# Shaping a minibinder for ribosomal protein S18-alanine N-acetyltransferase

The starting design is an 83-residue minibinder that rests its first and third helices and its C-terminal tail against the target, ribosomal protein S18-alanine N-acetyltransferase from Eubacterium.

Target sequence: MPENNMKIIIREMQPEDVSAVAALEAECFSEPWSEQAFLDALKQSEAMMMVAVGRGNNQMGYCGIYLSADEGEITNVAVRPDYRKQGIADAILTAVFSEAQKRGARTIYLEVRESNVPAQKLYEKHGFVSCGIRKNFYRKPTENAIVMSCDLTRRINE

Starting binder sequence: DDDDEEIIEFIRYLKRLAEEANDELARFLNKEIRKFIRYVRKLRRSGVSPRKFRAKIKRFRRRVLRRYFRLFKRRRGFLFIYL

A model of the two together, with the target as the first chain:
């Protein structure tokens, strides 16, 4: 948890969070989901959406996961610029893995830009390992993706 | 009923995503919406049990959403994604 005594609550996204989540989404991605897309997603059984909030319910970040059968796929992870490098992403991922495991996921997958070494190291810290490369997967700019997977059952047994 | 509500919400969700998508992704989603509607009608005419109906719908949803998110993630631009 954060060493600076900042209180962080990780919880399931609610409709009331969506305005702040969509604003962060638009800030982070060139082709963002709208508020309504998030609201519609919250009604889908496969969606597991988590938010990180601080004092006064201040939005700090969020993570979206698509869950199906025993697999999960991270669709978004974003932390507000003001809160980066303060352990927010670590707290989100920890809570997401715990909740995904409770819902029956055994493996979580993600893609990450080959150039995004900080994100790769964060994922490795949380038990992700590289399991493939998708050439020219990303656009704007074109770049390879590293495919990473995390075996949630191994995290328990270690 | 509850199954009808879930189907309607899924169609609404896919339509929302198609409205926001680029041409390639929108074309994929619009095609899948049409296929889904036909598939639901086919299943209801066939008389399958409610349990089998829900299982087949869940499988269709899984296939579509897995493909959608694969395409979705590749078109995300570079912004402030440093964790």
């Amino acid at each position: 948890m954060p060493e600076n005594n900042m209180k962080i609550i990780i919880r399931e996204m609610q409709p009331e969070d969506v305005s702040a989540v969509a604003a962060l989404e638009a800030e982070c991605f060139s082709e963002p989901w709208s508020e309504q897309a998030f609201l519609d997603a919250l009604k889908q059984s496969e969606a597991m959406m988590m938010v990180a909030v601080g004092r006064g319910n201040n939005q700090m970040g969020y993570c979206g996961i698509y869950l199906s059968a025993d697999e999960g796929e991270i669709t978004n992870v974003a932390v507000r610029p003001d809160y980066r490098k303060q352990g927010i992403a670590d707290a989100i991922l920890t809570a997401v893995f715990s909740e995904a495991q409770k819902r029956g996921a055994r493996t979580i997958y993600l893609e990450v830009r080959e150039s995004n070494v900080p994100a790769q190291k964060l994922y490795e810290k949380h038990g992700f390992v590289s399991c493939g490369i998708r050439k020219n997967f990303y656009r704007k700019p074109t770049e390879n993706a590293i495919v990473m997977s995390c075996d949630l059952t191994r995290r328990i047994n270690e | 009923d509850d199954d009808d509500e879930e189907i309607i919400e899924f169609i609404r969700y896919l339509k929302r995503l198609a409205e926001e998508a680029n041409d390639e992704l929108a074309r994929f989603l619009n095609k899948e919406i049409r296929k889904f509607i036909r598939y639901v009608r086919k299943l209801r005419r066939s008389g399958v049990s409610p349990r089998k109906f829900r299982a087949k719908i869940k499988r269709f949803r899984r296939r579509v959403l897995r493909r959608y998110f694969r395409l979705f993630k590749r078109r995300r631009g570079f912004l402030f994604i440093y964790l």

Both helices gather around the target's Trp33, with salt bridges to acidic target residues nearby, while the tail runs past the target's Phe29 toward its Leu122. All structures and binding outcomes here are computed predictions, not measurements. Each mutant changes only the binder and is compared with the template, the best design so far.

## 1. Positions 20 and 82

Glu20 hydrogen-bonds to target Ser34, and Tyr82 in the tail grazes target Arg84. What follows from changing glutamate 20 to methionine and tyrosine 82 to glutamine?

Result: Predicted affinity is lower, so the starting design remains the template. Met20 lies against target Trp33 and Ala37, and Gln82 hydrogen-bonds to target Arg84. These gains may not repay the lost bonds to Ser34.

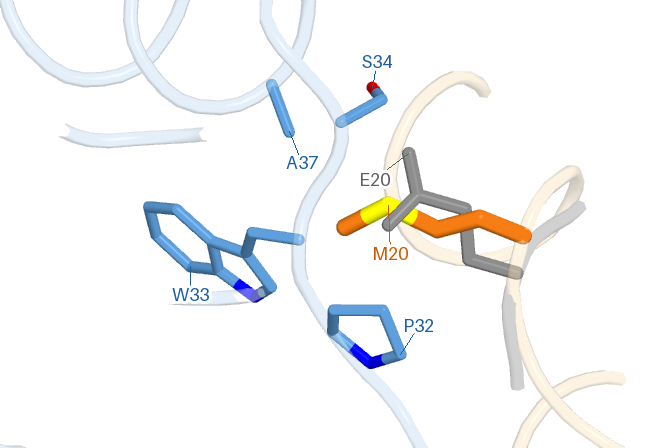
Glutamate 20 to methionine, with the old side chain gray, the new one orange, and target Trp33, Ser34 and Ala37 blue. Throughout, dashed lines are the polar contacts of just the one model drawn; some don't hold up in repeat predictions, and the text doesn't count them.

## 2. Positions 61, 76 and 81

Arg61 in the third helix bonds to target Gln44 and Glu46. In the tail, Arg76 pairs with target Glu25 and leans on target Phe29, while Ile81 brushes target Asn116. What if we change arginine 61 to leucine, arginine 76 to glutamine and isoleucine 81 to methionine?

Result: The modelled interaction gets much weaker, and the mutant cannot be placed reliably. Removing arginines that pair with target glutamates is a plausible cause.

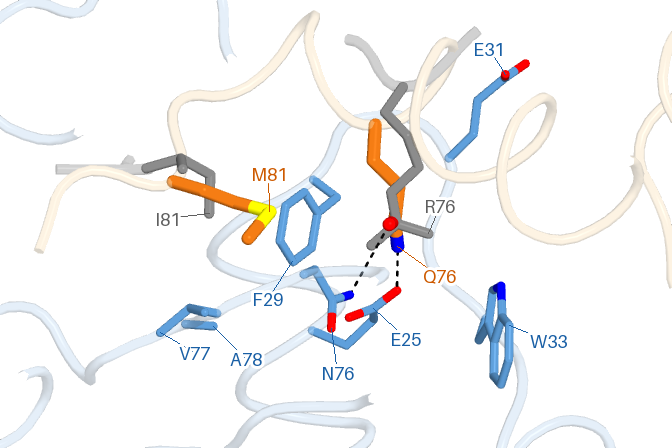
Arginine 76 to glutamine and isoleucine 81 to methionine, with target Glu25, Phe29 and Val77.

## 3. Positions 69 and 76

Phe69 in the third helix nestles among target Trp33, Tyr66 and Thr75, and Arg76 bridges to target Glu25. How does the binder fare on changing phenylalanine 69 to tyrosine and arginine 76 to tyrosine?

Result: The pair is predicted to impair binding severely, and no dependable arrangement emerges. Either the added hydroxyl at 69 or the lost charge at 76 could be responsible.

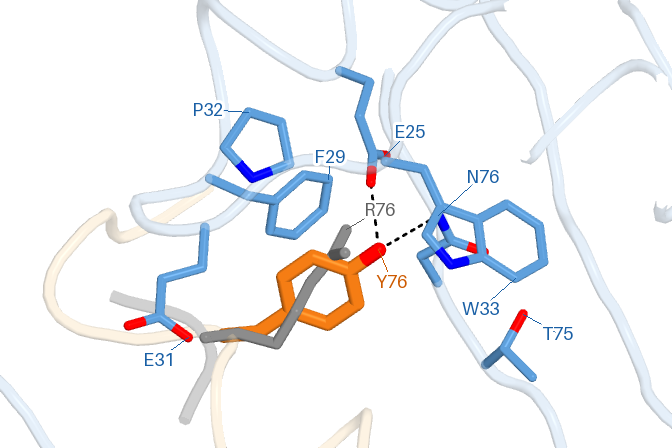
Arginine 76 to tyrosine, with target Glu25, Phe29 and Glu31.

## 4. Positions 61 and 69

Arg61 reaches target Gln44 and Glu46, while Phe69 meets the rings of target Trp33 and Tyr66. What comes of changing arginine 61 to serine and phenylalanine 69 to tyrosine?

Result: Predicted affinity is far lower, and the binder's placement is uncertain. Serine cannot keep the salt bridge, and burying a hydroxyl may be costly, but neither change is tested alone.

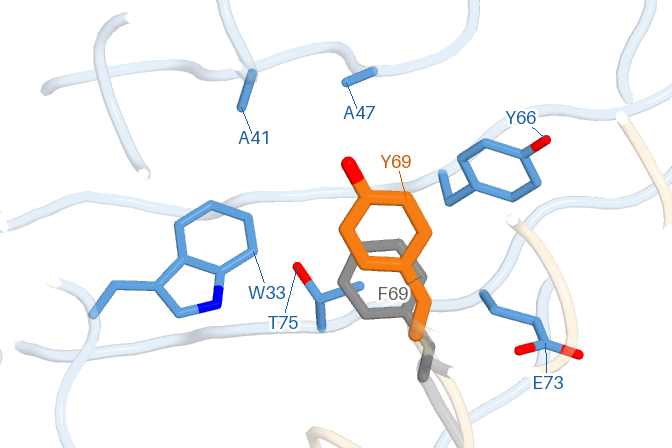
Phenylalanine 69 to tyrosine, with target Trp33, Tyr66 and Thr75.

## 5. Positions 17 and 79

Leu17 in the first helix touches target Trp33, and Leu79 in the tail covers target Cys28 and Phe29. What is the effect of changing leucine 17 to isoleucine and leucine 79 to alanine?

Result: The modelled interaction becomes far weaker. With no trustworthy structure, contacts cannot explain this, though isoleucine's branching near the backbone may fit poorly beside target Trp33.

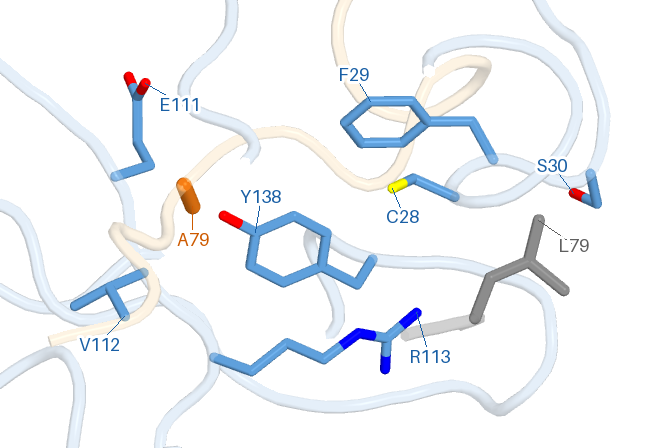
Leucine 79 to alanine, laid onto the template's pose, with target Cys28 and Phe29.

## 6. Positions 10, 65 and 76

Phe10 skims target Gln44, Leu65 in the third helix sits against target Glu46 and Tyr66, and Arg76 contacts target Glu25 and Phe29. What happens on changing phenylalanine 10 to tryptophan, leucine 65 to asparagine and arginine 76 to serine?

Result: These changes are predicted to impair binding greatly. Trp10 stays peripheral, Asn65 loses target Glu46, and Ser76 keeps target Phe29 but gives up the salt bridge. The losses at 65 and 76 seem the likelier causes.

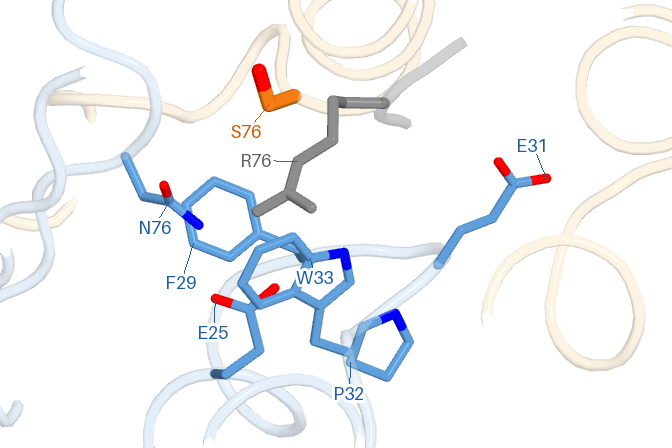
Arginine 76 to serine, with target Glu25 and Phe29.

## 7. Positions 69, 75 and 77

Phe69 contacts target Trp33, Tyr66 and Thr75, Arg75 pairs with target Glu31, and the Gly77 backbone bonds to target Ser30. How does binding respond to changing phenylalanine 69 to methionine, arginine 75 to isoleucine and glycine 77 to aspartate?

Result: Predicted affinity falls. Asp77 adds contact with target Ser30 and Lys140, but Met69 misses target Trp33 and Ile75 loses target Glu31. The lost ring contact and charge pair may outweigh the gains.

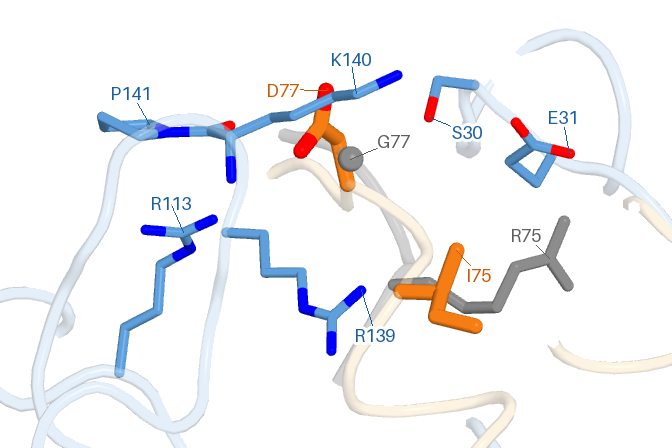
Glycine 77 to aspartate and arginine 75 to isoleucine, with target Ser30, Glu31, Arg139 and Lys140.

## 8. Positions 20 and 73

Glu20 bonds to target Ser34. Lys73 in the third helix bridges target Glu73 and Glu111 and bonds to the backbone of target Ile74. What about changing glutamate 20 to methionine and lysine 73 to arginine?

Result: The modelled interaction gets weaker. Arg73 keeps the salt bridges but loses the backbone bond and approaches the like charge of target Arg134. Met20 again forfeits the hydrogen bonds to target Ser34, so both changes may contribute.

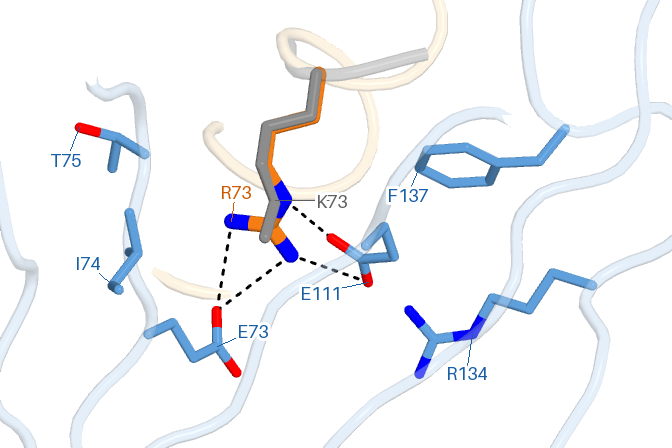
Lysine 73 to arginine, with target Glu73, Ile74, Glu111 and Arg134.

## 9. Positions 16, 62 and 79

Arg16 pairs with target Asp40 and lies along target Gln36 and Ala37. Arg62 hydrogen-bonds to target Ser68, and Leu79 touches target Cys28 and Phe29. What results from changing arginine 16 to serine, arginine 62 to glutamate and leucine 79 to isoleucine?

Result: The combination is predicted to impair binding. Ser16 retains only a hydrogen bond to target Asp40, Glu62 loses its bond to target Ser68, and Ile79 leaves target Cys28. Shedding positive charge probably suits this acidic surface poorly.

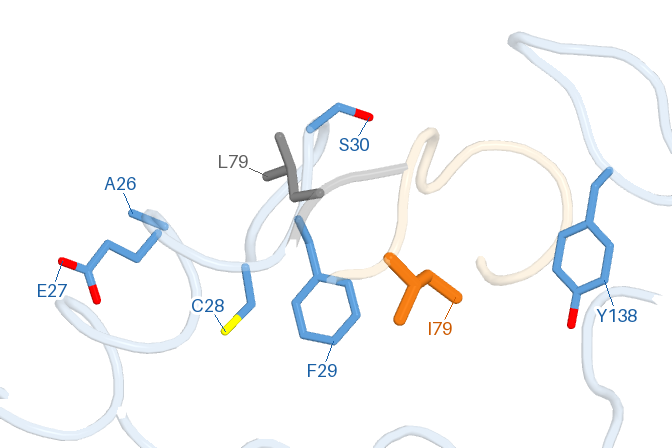
Leucine 79 to isoleucine, with target Cys28 and Phe29.

## 10. Positions 80, 81 and 83

Phe80 lightly touches target Cys28 and Arg84, Ile81 brushes target Asn116, and Leu83 rests on target Leu122. What happens on changing phenylalanine 80 to serine, isoleucine 81 to valine and leucine 83 to isoleucine?

Result: Predicted affinity is higher, and this mutant becomes the template. Val81 settles against target Val77, Ile83 keeps target Leu122, and Ser80 makes only glancing contacts, while Leu79 comes away from target Phe29. Smaller side chains may let the tail's end fit more closely, though no single change can be credited.

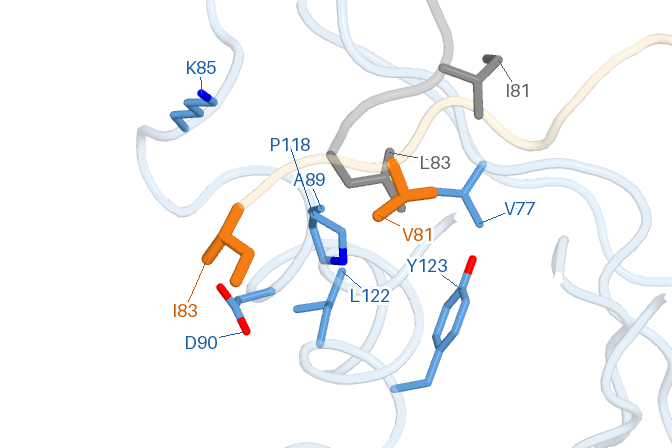
Leucine 83 to isoleucine and isoleucine 81 to valine, with the old binder laid onto the new pose beside target Val77, Pro118 and Leu122.

## 11. Positions 12, 76 and 79

Arg12 sits near the like charge of target Lys43, Arg76 engages target Glu25, Phe29 and Glu31, and Leu79 now only skims the target. What if we change arginine 12 to lysine, arginine 76 to histidine and leucine 79 to methionine?

Result: A much weaker modelled interaction follows. Lys12 has no lasting contact, Met79 reaches target Cys28, and His76 keeps only target Phe29. Binder Tyr13 also loses target Trp33. The missing bridge to target Glu25 is a likely factor, consistent with the other replacements of Arg76.

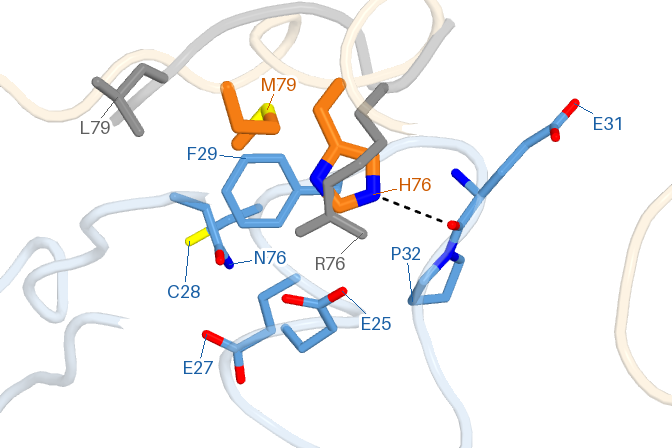
Arginine 76 to histidine and leucine 79 to methionine, with target Glu25, Cys28 and Phe29.

## 12. Positions 9 and 10

In the first helix, Glu9 forms a salt bridge with target Lys43, and Phe10 grazes target Gln44. What is the effect of changing glutamate 9 to glutamine and phenylalanine 10 to tyrosine?

Result: Predicted affinity drops sharply. Gln9 keeps a backbone hydrogen bond to target Gln44 but loses the bridge, Tyr10 stays peripheral, and Leu65 slips off target Glu46. These modest shifts do not fully explain so large a fall.

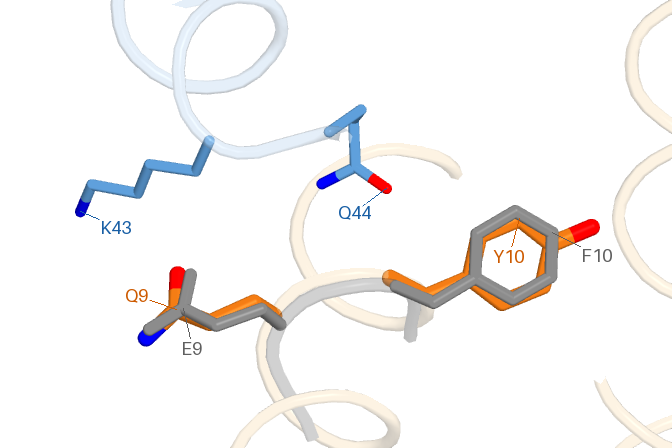
Glutamate 9 to glutamine and phenylalanine 10 to tyrosine, with target Lys43 and Gln44.

## 13. Positions 65, 70 and 83

Leu65 meets target Glu46 and Tyr66, Arg70 lies against target Arg134 and Phe137, and Ile83 touches target Leu122. What follows from changing leucine 65 to isoleucine, arginine 70 to valine and isoleucine 83 to tyrosine?

Result: The set is predicted to impair binding heavily, leaving the bound arrangement unresolved. Valine removes a like-charge pairing, but it and isoleucine branch near the backbone and may unsettle the third helix.

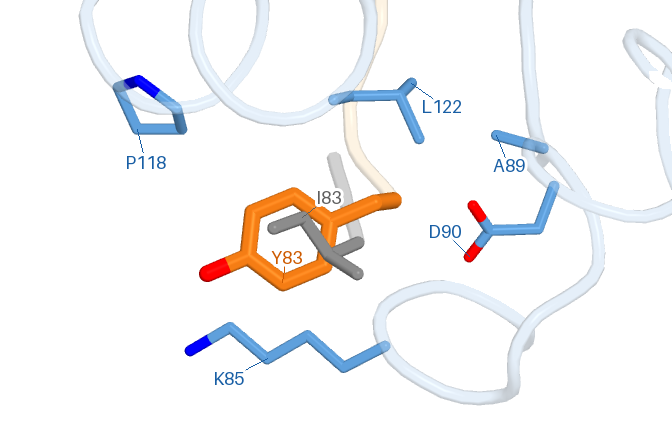
Isoleucine 83 to tyrosine, with target Lys85, Pro118 and Leu122.

## 14. Positions 13, 20 and 65

Tyr13 in the first helix sits among target Trp33, Asp40, Ala41 and Gln44. Glu20 bonds to target Ser34, and Leu65 contacts target Glu46 and Tyr66. How does the binder fare on changing tyrosine 13 to arginine, glutamate 20 to glutamine and leucine 65 to tyrosine?

Result: Predicted affinity is much lower, with no reliable placement. A charge replacing the ring at 13, or extra bulk at 65, could disrupt the central packing.

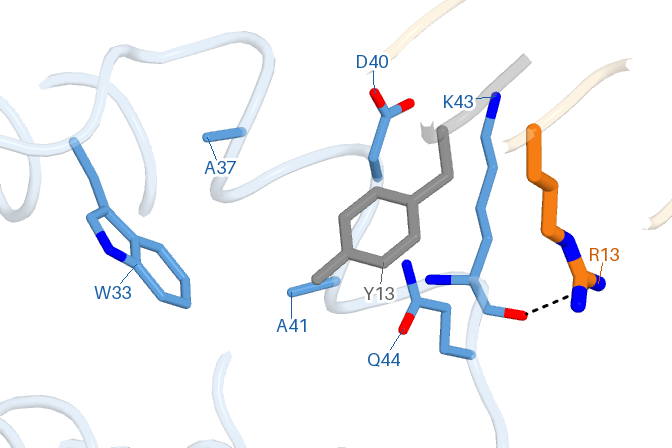
Tyrosine 13 to arginine, with target Trp33, Asp40, Ala41 and Gln44.

## 15. Positions 13 and 78

Tyr13 lies against target Trp33, Asp40, Ala41 and Gln44, while Phe78 in the tail just brushes target Phe29 and Arg113. What comes of changing tyrosine 13 to phenylalanine and phenylalanine 78 to glycine?

Result: The pair is predicted to improve binding, and both changes join the template. Phe13 keeps the same neighbours, Gly78 remains marginal, and Ile83 gains target Pro118. The hydroxyl appears dispensable and glycine may help the tail settle, but their effects cannot be separated.

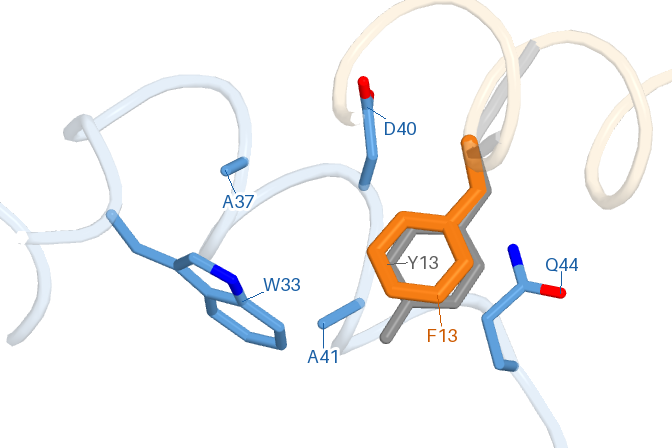
Tyrosine 13 to phenylalanine, with target Trp33, Asp40, Ala41 and Gln44.

## 16. Positions 65 and 79

Leu65 rests against target Glu46 and Tyr66, and Leu79 has slight contact with target Phe29. What about changing leucine 65 to methionine and leucine 79 to aspartate?

Result: The modelled interaction gets weaker, so the template stands. Asp79 gains a salt bridge to target Arg113 and a hydrogen bond to target Asn116. However, Met65 loses target Glu46 and Arg75 loses its bridge to target Glu31, which may cost more.

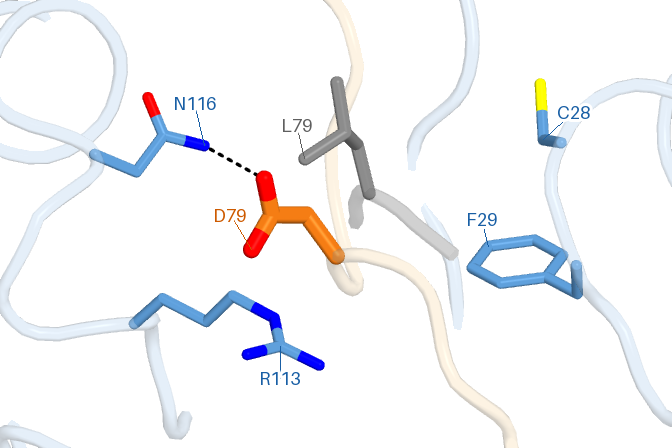
Leucine 79 to aspartate, with target Phe29, Arg113 and Asn116.

## What this target wants from a binder

The best design is mutant 15, with far higher predicted affinity than the start. It carries tyrosine 13 to phenylalanine, phenylalanine 78 to glycine, phenylalanine 80 to serine, isoleucine 81 to valine and leucine 83 to isoleucine.

Final binder sequence: DDDDEEIIEFIRFLKRLAEEANDELARFLNKEIRKFIRYVRKLRRSGVSPRKFRAKIKRFRRRVLRRYFRLFKRRRGGLSVYI

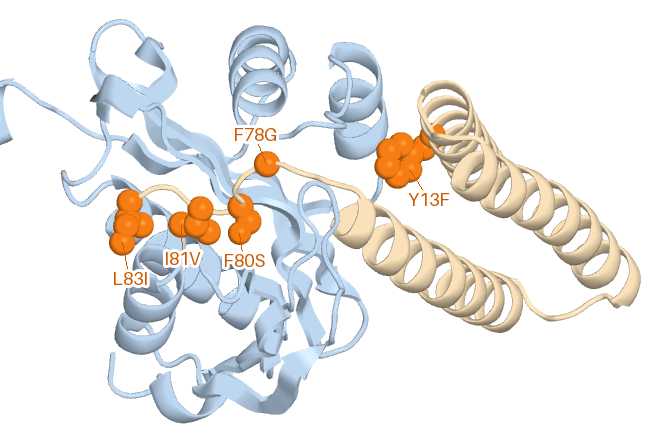
The final complex, with the target pale blue, the binder pale orange and side chains that differ from the start as orange spheres.

The predictions favor a nonpolar centre, with binder Phe13, Leu17, Phe69 and Phe72 around target Trp33, and Leu65 against target Tyr66. Around it, they favor positive side chains at binder positions 16, 61, 73, 75 and 76 facing target carboxylates, along with glutamates at 9 and 20, the latter bonding to target Ser34.

In the tail, they favor small residues at 78 and 80 and branched nonpolar ones at 81 and 83. In the final model, this tail forms backbone hydrogen bonds with target Val77 and Lys85, while Val81 meets target Ala119 and Tyr123, and Ile83 meets target Pro118 and Leu122.

The predictions argue against replacing binder Arg61, Arg76, Leu65 or Phe69, and against trading established hydrogen bonds or salt bridges for new contacts elsewhere. Because every mutant combines changes, these preferences are inferred from patterns, and the best supported are those that recur, as at positions 65 and 76.